Biochemist: The target is the putative hydrolase YxeP from Clostridium, possibly one domain of it: MEEEEIKKLKELVCSTIEKNAEKIINFSKSVEKEPELGFKEEKTSKKVKNIFDEIGLRYRDGLALTGVKAKLKDQCEGVNVAVLGELDAVICRGNKNSNPETGAAHTCGHHLQLGALIGAAVGLKLSGISDKLDGNVTFFCGTFRGMY

The starting antibody Fv, numbered sequentially along each chain, is: VH: QVQLTESGPGLVAPSQSLSITCTVSGFSLTSYDVHWVRQPPGKGLEWLVVIRYNDKEYYNSALKSRLSISKDNSKSQVFLKMNSLQTDDTAMYYCARDDSTLYWGQGTTLTVSS VL: DIELTQSPATLSVTPGDSVSLSCRASQSIYQILHWYQQKSHESPRLLIKYASTLESGIPSRFSGSGSGTDFTLSINSVETEDFGMYFCQQDLTSPYTFGGGTKLEIK

Co-folded model of the target and the binder:
């Protein structure tokens, strides 16, 4: 692949993200407004899966209860890069965005981290460049720290 | 404000050489690429050449033997030279800034006629 | 070289009509296809970048679609200022190429 072609393909991915920016931002805001504690992130997990369905990205769900895993390419040869997104919120009852019943809030910024993962998935999938990549990308969404 | 202004001789005899200058403002030639594109009267657009921000040059292979491009970053100028002009080189000549897509100058007309 | 084929060569319409212009690439260019408008005696103006992204300041009646080899520019409810030439362009690989153009003219 020529250096010039790589430059244009990168620009295409960025343009694809830009075109879908409202969707990505609204996803992140929606996660912030509906925080869920670890292993109970049913709504957050559903939001991730809905985006993956919309863009045609195949995934496995139900991993450690709420986790979701998707590969950019169905077959994996070469380097596989992992992108991690955390579904869980923590208890912070003083936060204006906390869930009034559970006390959960995204005070650690996981809704932004998950938003960045969704942005990467959207950009790489909808740009149509996946078959040009020599490796693969795997998106992991789950509970990576304990609850409390 | 981004501007590109082409200036050239207007009329040139066959077999002579062309030199056209693109003077730019509102951006640095060390940060953006500049292309030349021509349009014969009543016809479509033909890409000629690009000079990159890092001085790499890429030419339309059909015209490569007759074209050269250069620039002077300090004067904000890009130069197009074409040798062995023929009447079918008669066209509007545009320079354009590449910022993912093209932003075009107003163009300058070249007529190749005896 | 990547050839871009535009059709039709000419569209004659009445203001208020909706139209679609076609551009087909000789090989896949993904979504690396841009649409330019050129009015008489003017330089080209960018309308749509990367197949479907509307350039800032361009009216929303313009839209683009397509990927791979088949691309469409749509104008919903043509206005009198829309008459002119429309070119598609690819810049995936050198030489960068333009389509032959579609002339949009008043019926």
């Amino acid at each position: 692949m020529e250096e010039e072609e790589i430059k244009k393909l990168k620009e295409l991915v960025c343009s694809t993200i830009e075109k879908n920016a409202e969707k990505i931002i609204n996803f992140s805001k929606s996660v912030e407004k509906e925080p869920e504690l670890g292993f109970k992130e049913e709504k957050t997990s559903k939001k991730v899966k809905n985006i993956f369905d919309e863009i045609g990205l195949r995934y496995r769900d139900g991993l450690a209860l709420t986790g979701v895993k998707a590969k950019l390419k169905d077959q994996c040869e070469g380097v596989n890069v992992a992108v991690l997104g955390e579904l869980d919120a923590v208890i912070c009852r003083g936060n204006k965005n906390s869930n009034p019943e559970t006390g959960a809030a995204h005070t650690c910024g996981h809704h932004l981290q998950l938003g960045a993962l969704i942005g990467a998935a959207v950009g790489l999938k909808l740009s149509g460049i996946s078959d040009k990549l020599d490796g693969n990308v795997t998106f992991f969404c789950g509970t990576f720290r304990g609850m409390y | 404000q981004v501007q590109l202004t082409e200036s050239g001789p207007g009329l040139v005899a066959p077999s002579q050489s062309l030199s056209i200058t693109c003077t730019v403002s509102g951006f640095s030639l060390t940060s953006y690429d500049v292309h030349w594109v021509r349009q014969p009267p009543g016809k479509g657009l033909e890409w000629l050449v690009v000079i990159r921000y890092n001085d790499k040059e890429y030419y339309n292979s059909a015209l490569k033997s007759r074209l050269s491009i250069s620039k002077d970053n300090s004067k904000s100028q890009v130069f197009l030279k074409m040798n062995s002009l023929q009447t079918d080189d008669t066209a509007m000549y545009y320079c354009a800034r590449d910022d993912s897509t093209l932003y075009w100058g107003q163009g300058t007309t070249l007529t190749v006629s005896s | 070289d990547i050839e871009l084929t535009q059709s039709p060569a000419t569209l004659s319409v009445t203001p208020g009509d909706s139209v679609s212009l076609s551009c087909r690439a000789s090989q896949s260019i993904y979504q690396i296809l841009h649409w330019y408008q050129q009015k008489s005696h003017e330089s080209p103006r960018l309308l749509i970048k990367y197949a479907s992204t509307l350039e800032s300041g361009i009216p929303s009646r313009f839209s683009g679609s397509g990927s791979g080899t088949d691309f469409t520019l749509s104008i919903n409810s043509v206005e009198t200022e829309d008459f002119g030439m429309y070119f598609c362009q690819q810049d995936l690989t050198s030489p960068y190429t333009f389509g032959g153009g579609t002339k949009l003219e008043i019926k």

Structural biologist: All structures here are computer models, and effects on binding are predicted by scoring them, not measured.

Biochemist: What happens on changing VL tyrosine 96 to leucine, in CDR-L3?

Structural biologist: The mutant ranks about level with the starting design, which remains the running best. The tyrosine hydrogen-bonds to target Glu4, whereas leucine has no hydroxyl and finds no lasting contact. Hydrogen bonds from VH Ser100 to target Lys8, and from VL Tyr50 to target Lys8 and Glu11, also disappear. The contacts don't explain why these losses cost so little.

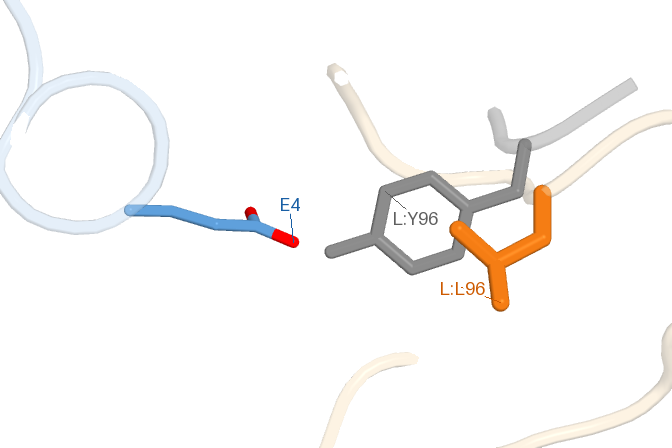
VL tyrosine 96 to leucine beside target Glu4, with the old side chain gray, the new one orange and target residues blue. Only one of the repeated predictions is pictured each time, with dashes for its possible hydrogen bonds; some don't hold up in repeat predictions, and the text doesn't count them.

Biochemist: And VL isoleucine 32 to glutamate, in CDR-L1?

Structural biologist: That is expected to be a far weaker binder. Isoleucine rests against Lys8, Leu9 and Leu12 on a target helix, and with glutamate no reliable binding arrangement emerges. Although a lysine is close, the spot probably needs a nonpolar side chain, since burying a polar group against leucines strips away its water.

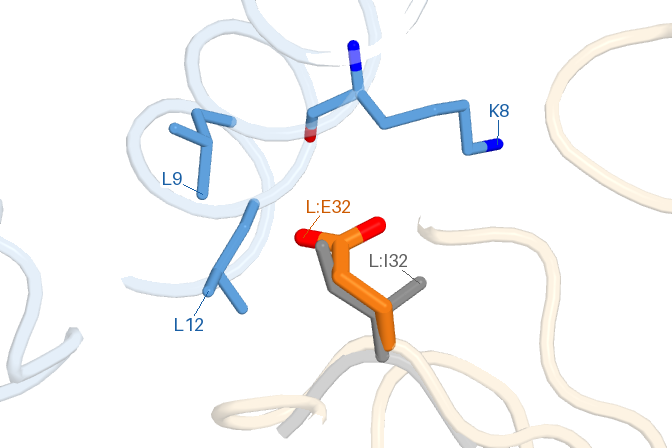
VL isoleucine 32 to glutamate, overlaid on the earlier design's pose, with target Lys8, Leu9 and Leu12.

Biochemist: How about VL tyrosine 30 to histidine, in the same loop?

Structural biologist: By the score, it is roughly equal to the running best. Tyrosine lies against target Leu9, Ile129 and Lys132, and the smaller ring keeps all but Ile129. Elsewhere, VL Thr53 gains a hydrogen bond to the backbone of target Ser15, and VH Arg52 no longer sits near the like charge of target Lys7. Those shifts may offset the loss.

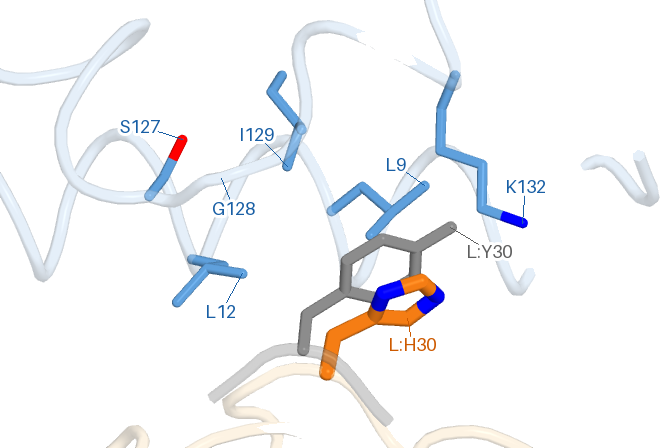
VL tyrosine 30 to histidine, with target Leu9, Leu12, Ile129 and Lys132.

Biochemist: What does VL tyrosine 50 to histidine do in CDR-L2?

Structural biologist: It leaves the ranking essentially unchanged. Both rings lie against target Glu11, Leu12 and Ser15, but histidine hydrogen-bonds to Ser15 instead of Lys8 and Glu11. Target Lys8 also trades its hydrogen bond with VH Ser100 for a salt bridge with VH Asp98. The shared packing seems to matter more than the particular hydrogen bonds.

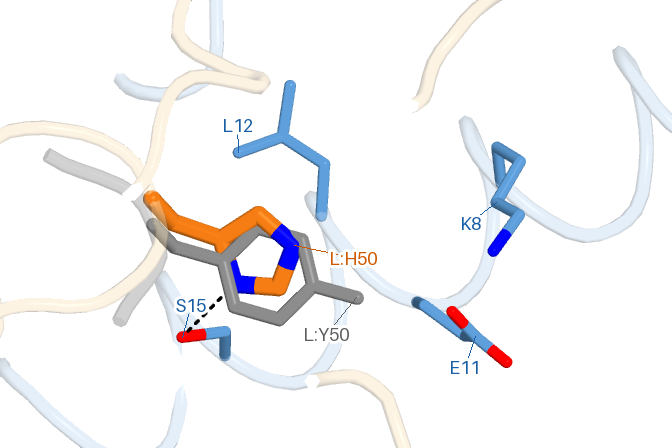
VL tyrosine 50 to histidine, with target Lys8, Glu11, Leu12 and Ser15.

Biochemist: Suppose we take VL leucine 92 to arginine, in CDR-L3.

Structural biologist: Predicted binding is about the same. Leucine leans on target Glu5; arginine forms a salt bridge with it but also approaches the positive target Lys132. VH Asp33 and Asp98 gain salt bridges to target Lys7 and Lys8 respectively, while Lys8 loses two hydrogen bonds and VL Gln31 leaves target Leu12. Gains and losses plausibly cancel.

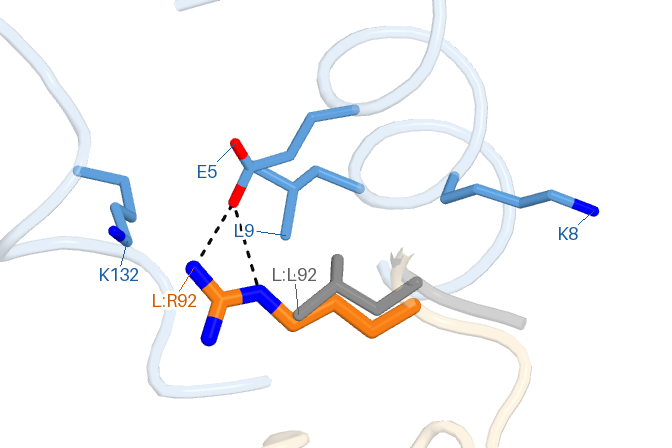
VL leucine 92 to arginine, with target Glu5, Lys8, Leu9 and Lys132.

Biochemist: What about VL serine 52 to aspartate, in CDR-L2?

Structural biologist: This mutant is expected to be a stronger binder, and it becomes the running best. Serine hydrogen-bonds to target Lys19, while aspartate sits against that lysine and forms a salt bridge. Giving the positive side chain a negative partner probably accounts for the gain, even though VL Gln31 loses its hydrogen bond to the backbone of target Leu126.

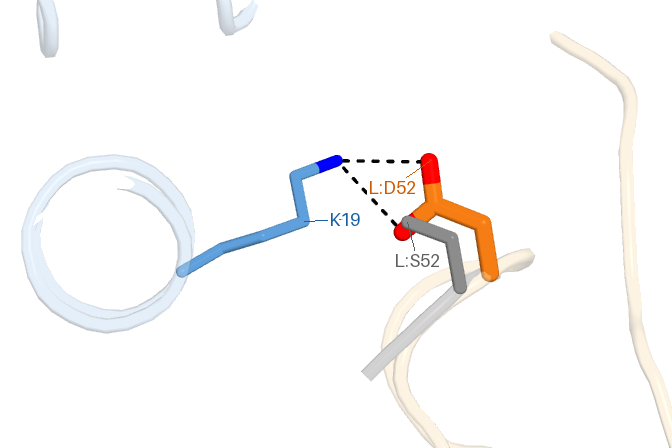
VL serine 52 to aspartate, with target Lys19.

Biochemist: With that aspartate carried forward, how does VL glutamine 31 to tyrosine fare in CDR-L1?

Structural biologist: It ranks far worse than the running best. Glutamine nestles against target Leu12, but the tyrosine mutant cannot be placed on the target with confidence. A bulky, rigid ring may not fit where a slender, flexible chain does, though without a dependable structure that is a guess.

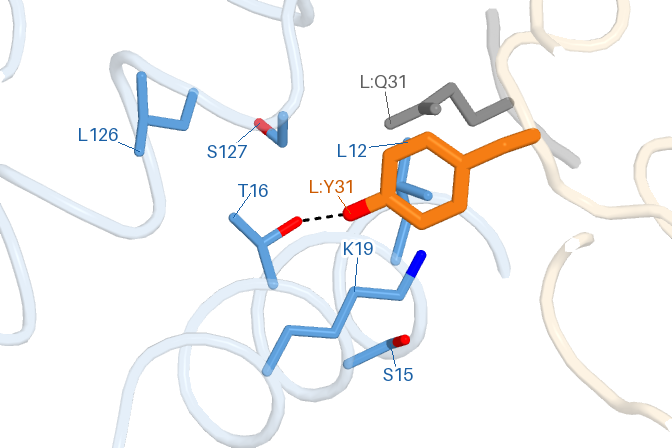
VL glutamine 31 to tyrosine, with target Leu12, Ser15, Thr16, Lys19, Leu126 and Ser127.

Biochemist: And VL isoleucine 32 to glutamine?

Structural biologist: It is greatly inferior by the score. Isoleucine's packing against target Lys8, Leu9 and Leu12 again gives way to an uncertain binding arrangement. Glutamine is neutral, so charge alone is unlikely to explain the glutamate result. Both mutations suggest that this patch favors a compact, hydrophobic side chain.

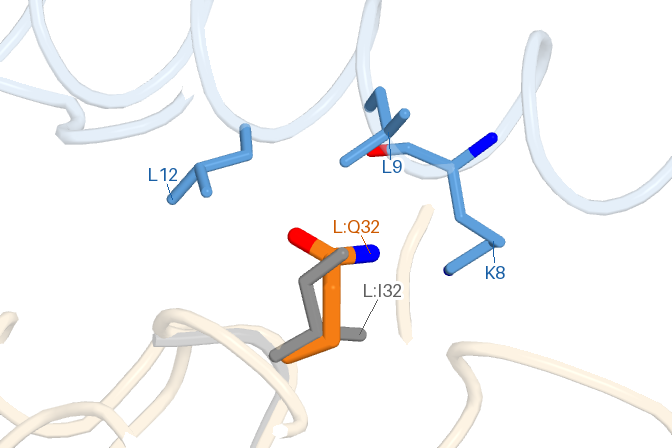
VL isoleucine 32 to glutamine, overlaid on the earlier design's pose, with target Lys8, Leu9 and Leu12.

Biochemist: Where does VL glutamine 31 to isoleucine land?

Structural biologist: It ranks much worse. Isoleucine still touches target Leu12, but its neighbors suffer: VL Tyr30 loses target Ile129, and VL Ile32 loses target Leu9. Farther away, VH Arg52 gives up its salt bridge to target Glu4, and VH Asp98 nears the like charge of target Glu11, although VH Asp33 gains a salt bridge to target Lys7. The branched side chain may shift how the whole antibody sits.

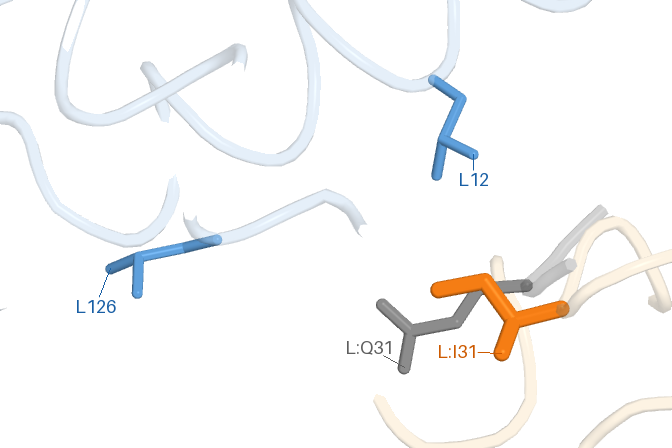
VL glutamine 31 to isoleucine, with target Leu12 and Leu126.

Biochemist: What comes of VH tyrosine 58 to tryptophan, in CDR-H2?

Structural biologist: The score shows no real difference, so the running best stands. Tyrosine lies against target Glu4, whereas tryptophan only grazes it. The larger ring apparently finds no additional surface to use.

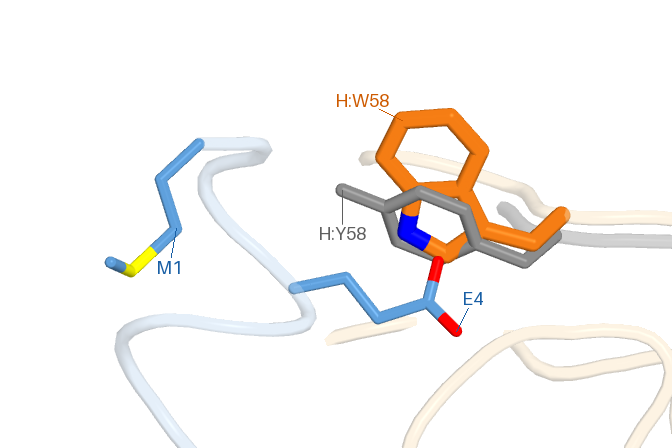
VH tyrosine 58 to tryptophan, with target Met1 and Glu4.

Biochemist: How does VL tyrosine 30 to histidine do with VL Asp52 present?

Structural biologist: Here it is expected to be a weaker binder than the running best. As before, histidine keeps target Leu9 and Lys132 and loses Ile129, but this time nothing is gained elsewhere. That may expose the cost of the smaller ring. A mutation that is neutral in one design need not be neutral in another.

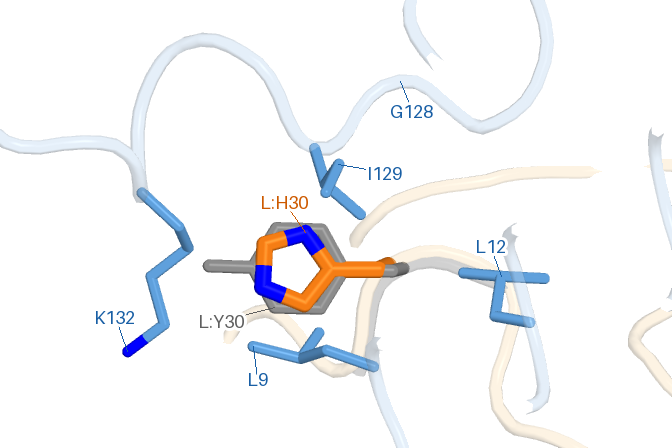
VL tyrosine 30 to histidine, with target Leu9, Leu12, Gly128, Ile129 and Lys132.

Biochemist: And VL glutamine 31 to asparagine?

Structural biologist: That ranks worse. Asparagine keeps the amide but is one carbon shorter, and it hardly reaches target Leu12. VL Ile32 also loses target Leu9, and VL Tyr50 loses target Glu11. Taken with tyrosine and isoleucine, this suggests that glutamine's length and unbranched shape help seat the surrounding residues.

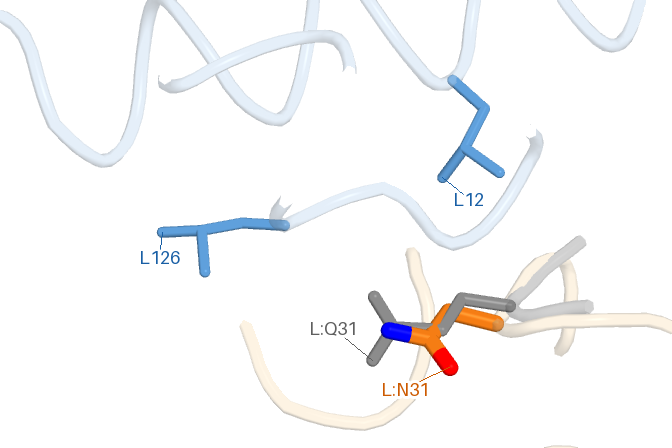
VL glutamine 31 to asparagine, with target Leu12 and Leu126.

Biochemist: What is the effect of VH arginine 52 to tryptophan, in CDR-H2?

Structural biologist: The mutant is superior by the score and takes over as the running best. Arginine forms a salt bridge with target Glu4 but lies close to the positive target Lys7. Tryptophan instead spreads across target Glu3, Glu4 and Lys7. VH Asp33 gains a salt bridge to that lysine, VH Lys56 settles against target Glu3, and VL Tyr30 reaches target Gly128. Charged side chains have nonpolar stems, and covering them without repulsion probably outweighs the lost salt bridge.

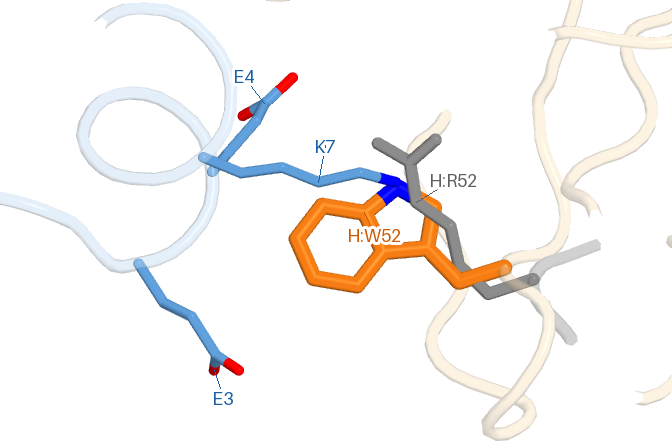
VH arginine 52 to tryptophan, with target Glu3, Glu4 and Lys7.

Biochemist: Starting from that design, what about VH tryptophan 52 to tyrosine?

Structural biologist: A weaker binder is expected, so tryptophan stays. Of target Glu3, Glu4 and Lys7, tyrosine retains only the lysine. It is also neutral and aromatic, which suggests that the breadth of tryptophan's double ring matters here.

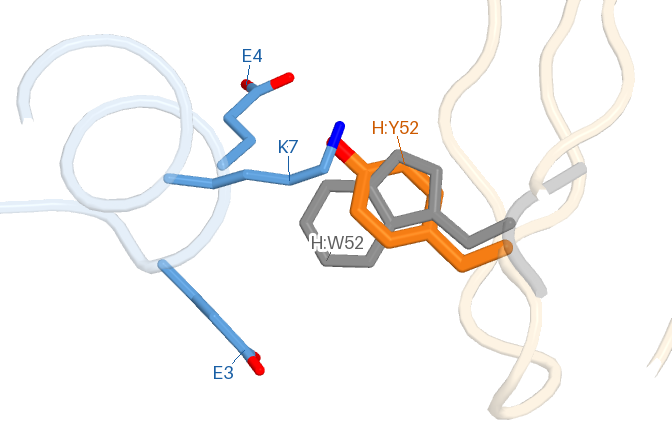
VH tryptophan 52 to tyrosine, with target Glu3, Glu4 and Lys7.

Biochemist: How does VH tyrosine 58 to asparagine compare?

Structural biologist: It is inferior to the running best by the score. Asparagine replaces the ring's packing against target Glu4 with a hydrogen bond, and both VH Trp52 and VH Lys56 lose their packing against target Glu3. Since tryptophan was tolerated at position 58, an aromatic ring there may support the loop in a way a small amide cannot.

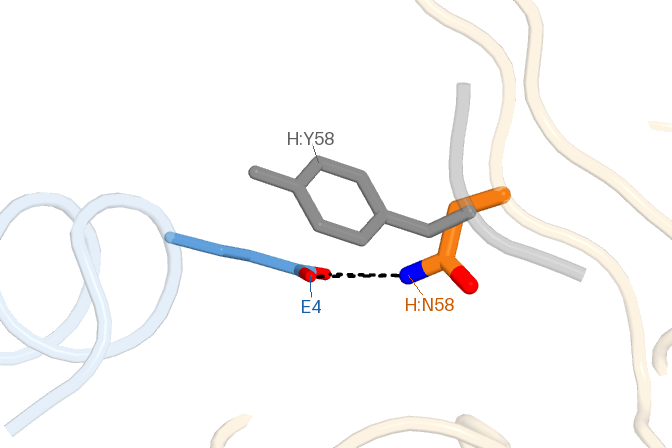
VH tyrosine 58 to asparagine, with target Glu4.

Biochemist: And VH aspartate 98 to glycine, in CDR-H3?

Structural biologist: It ranks about the same, and the mutation is not kept. Aspartate forms a salt bridge with target Lys8, while glycine has no side chain and makes no persistent contact. VL Asp91 also pairs with that lysine in the running best, so a second acidic partner may add little.

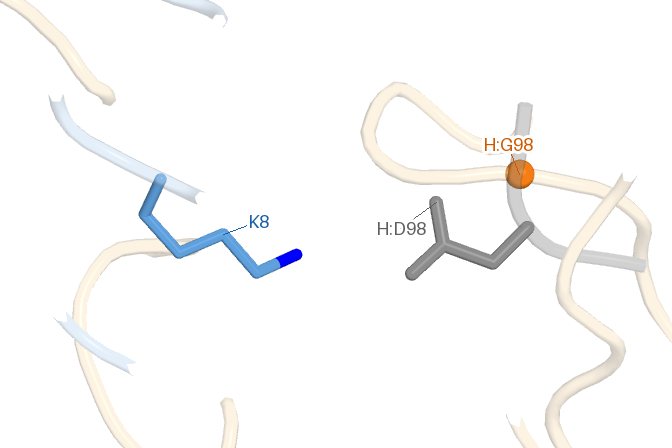
VH aspartate 98 to glycine, with target Lys8.

Biochemist: Which design comes out best overall?

Structural biologist: The one combining VL serine 52 to aspartate with VH arginine 52 to tryptophan. It ranks far better than the start, though its predicted interface carries only moderate confidence. Its sequence is: VH: QVQLTESGPGLVAPSQSLSITCTVSGFSLTSYDVHWVRQPPGKGLEWLVVIWYNDKEYYNSALKSRLSISKDNSKSQVFLKMNSLQTDDTAMYYCARDDSTLYWGQGTTLTVSS VL: DIELTQSPATLSVTPGDSVSLSCRASQSIYQILHWYQQKSHESPRLLIKYADTLESGIPSRFSGSGSGTDFTLSINSVETEDFGMYFCQQDLTSPYTFGGGTKLEIK

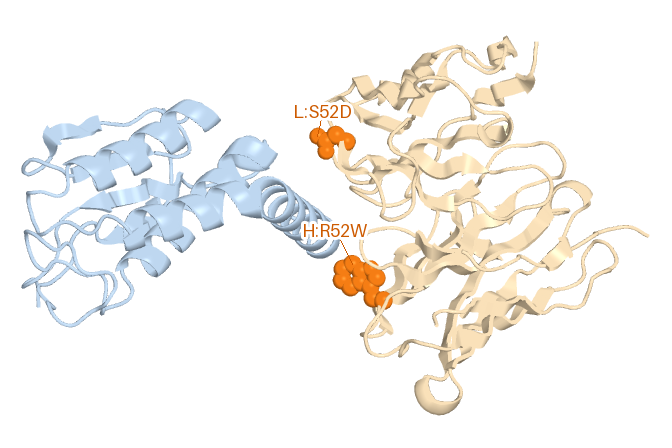
The whole final complex, with the target pale blue, the binder pale orange and the side chains that differ from the start as orange spheres.

Biochemist: So what does this target want from a binder?

Structural biologist: The predictions favor close packing along the target helix from Glu3 to Lys19, with carefully placed charges. Around target Leu9 and Leu12, the preferences in CDR-L1 are strict: hydrophobic isoleucine at VL 32, slender glutamine at VL 31 and, less stringently, tyrosine at VL 30 to reach target Ile129. Target Lys19 favors an acidic partner, aspartate at VL 52. The mixed charges of target Glu3, Glu4 and Lys7 favor a broad, neutral ring, tryptophan at VH 52, with an aromatic residue at VH 58.

In the final model, VH Asp33, VH Lys56 and VL Asp91 form salt bridges with target Lys7, Glu3 and Lys8 respectively, though no mutant isolates their contributions. VL 50, 92 and 96 and VH 98 each tolerate the one substitution tried.

The predictions argue against polar side chains at VL 32, bulkier, branched or shorter ones at VL 31, a smaller ring at VH 52 and a small amide at VH 58. They also discourage placing arginine between opposite target charges, where repulsion may cancel what a salt bridge gains.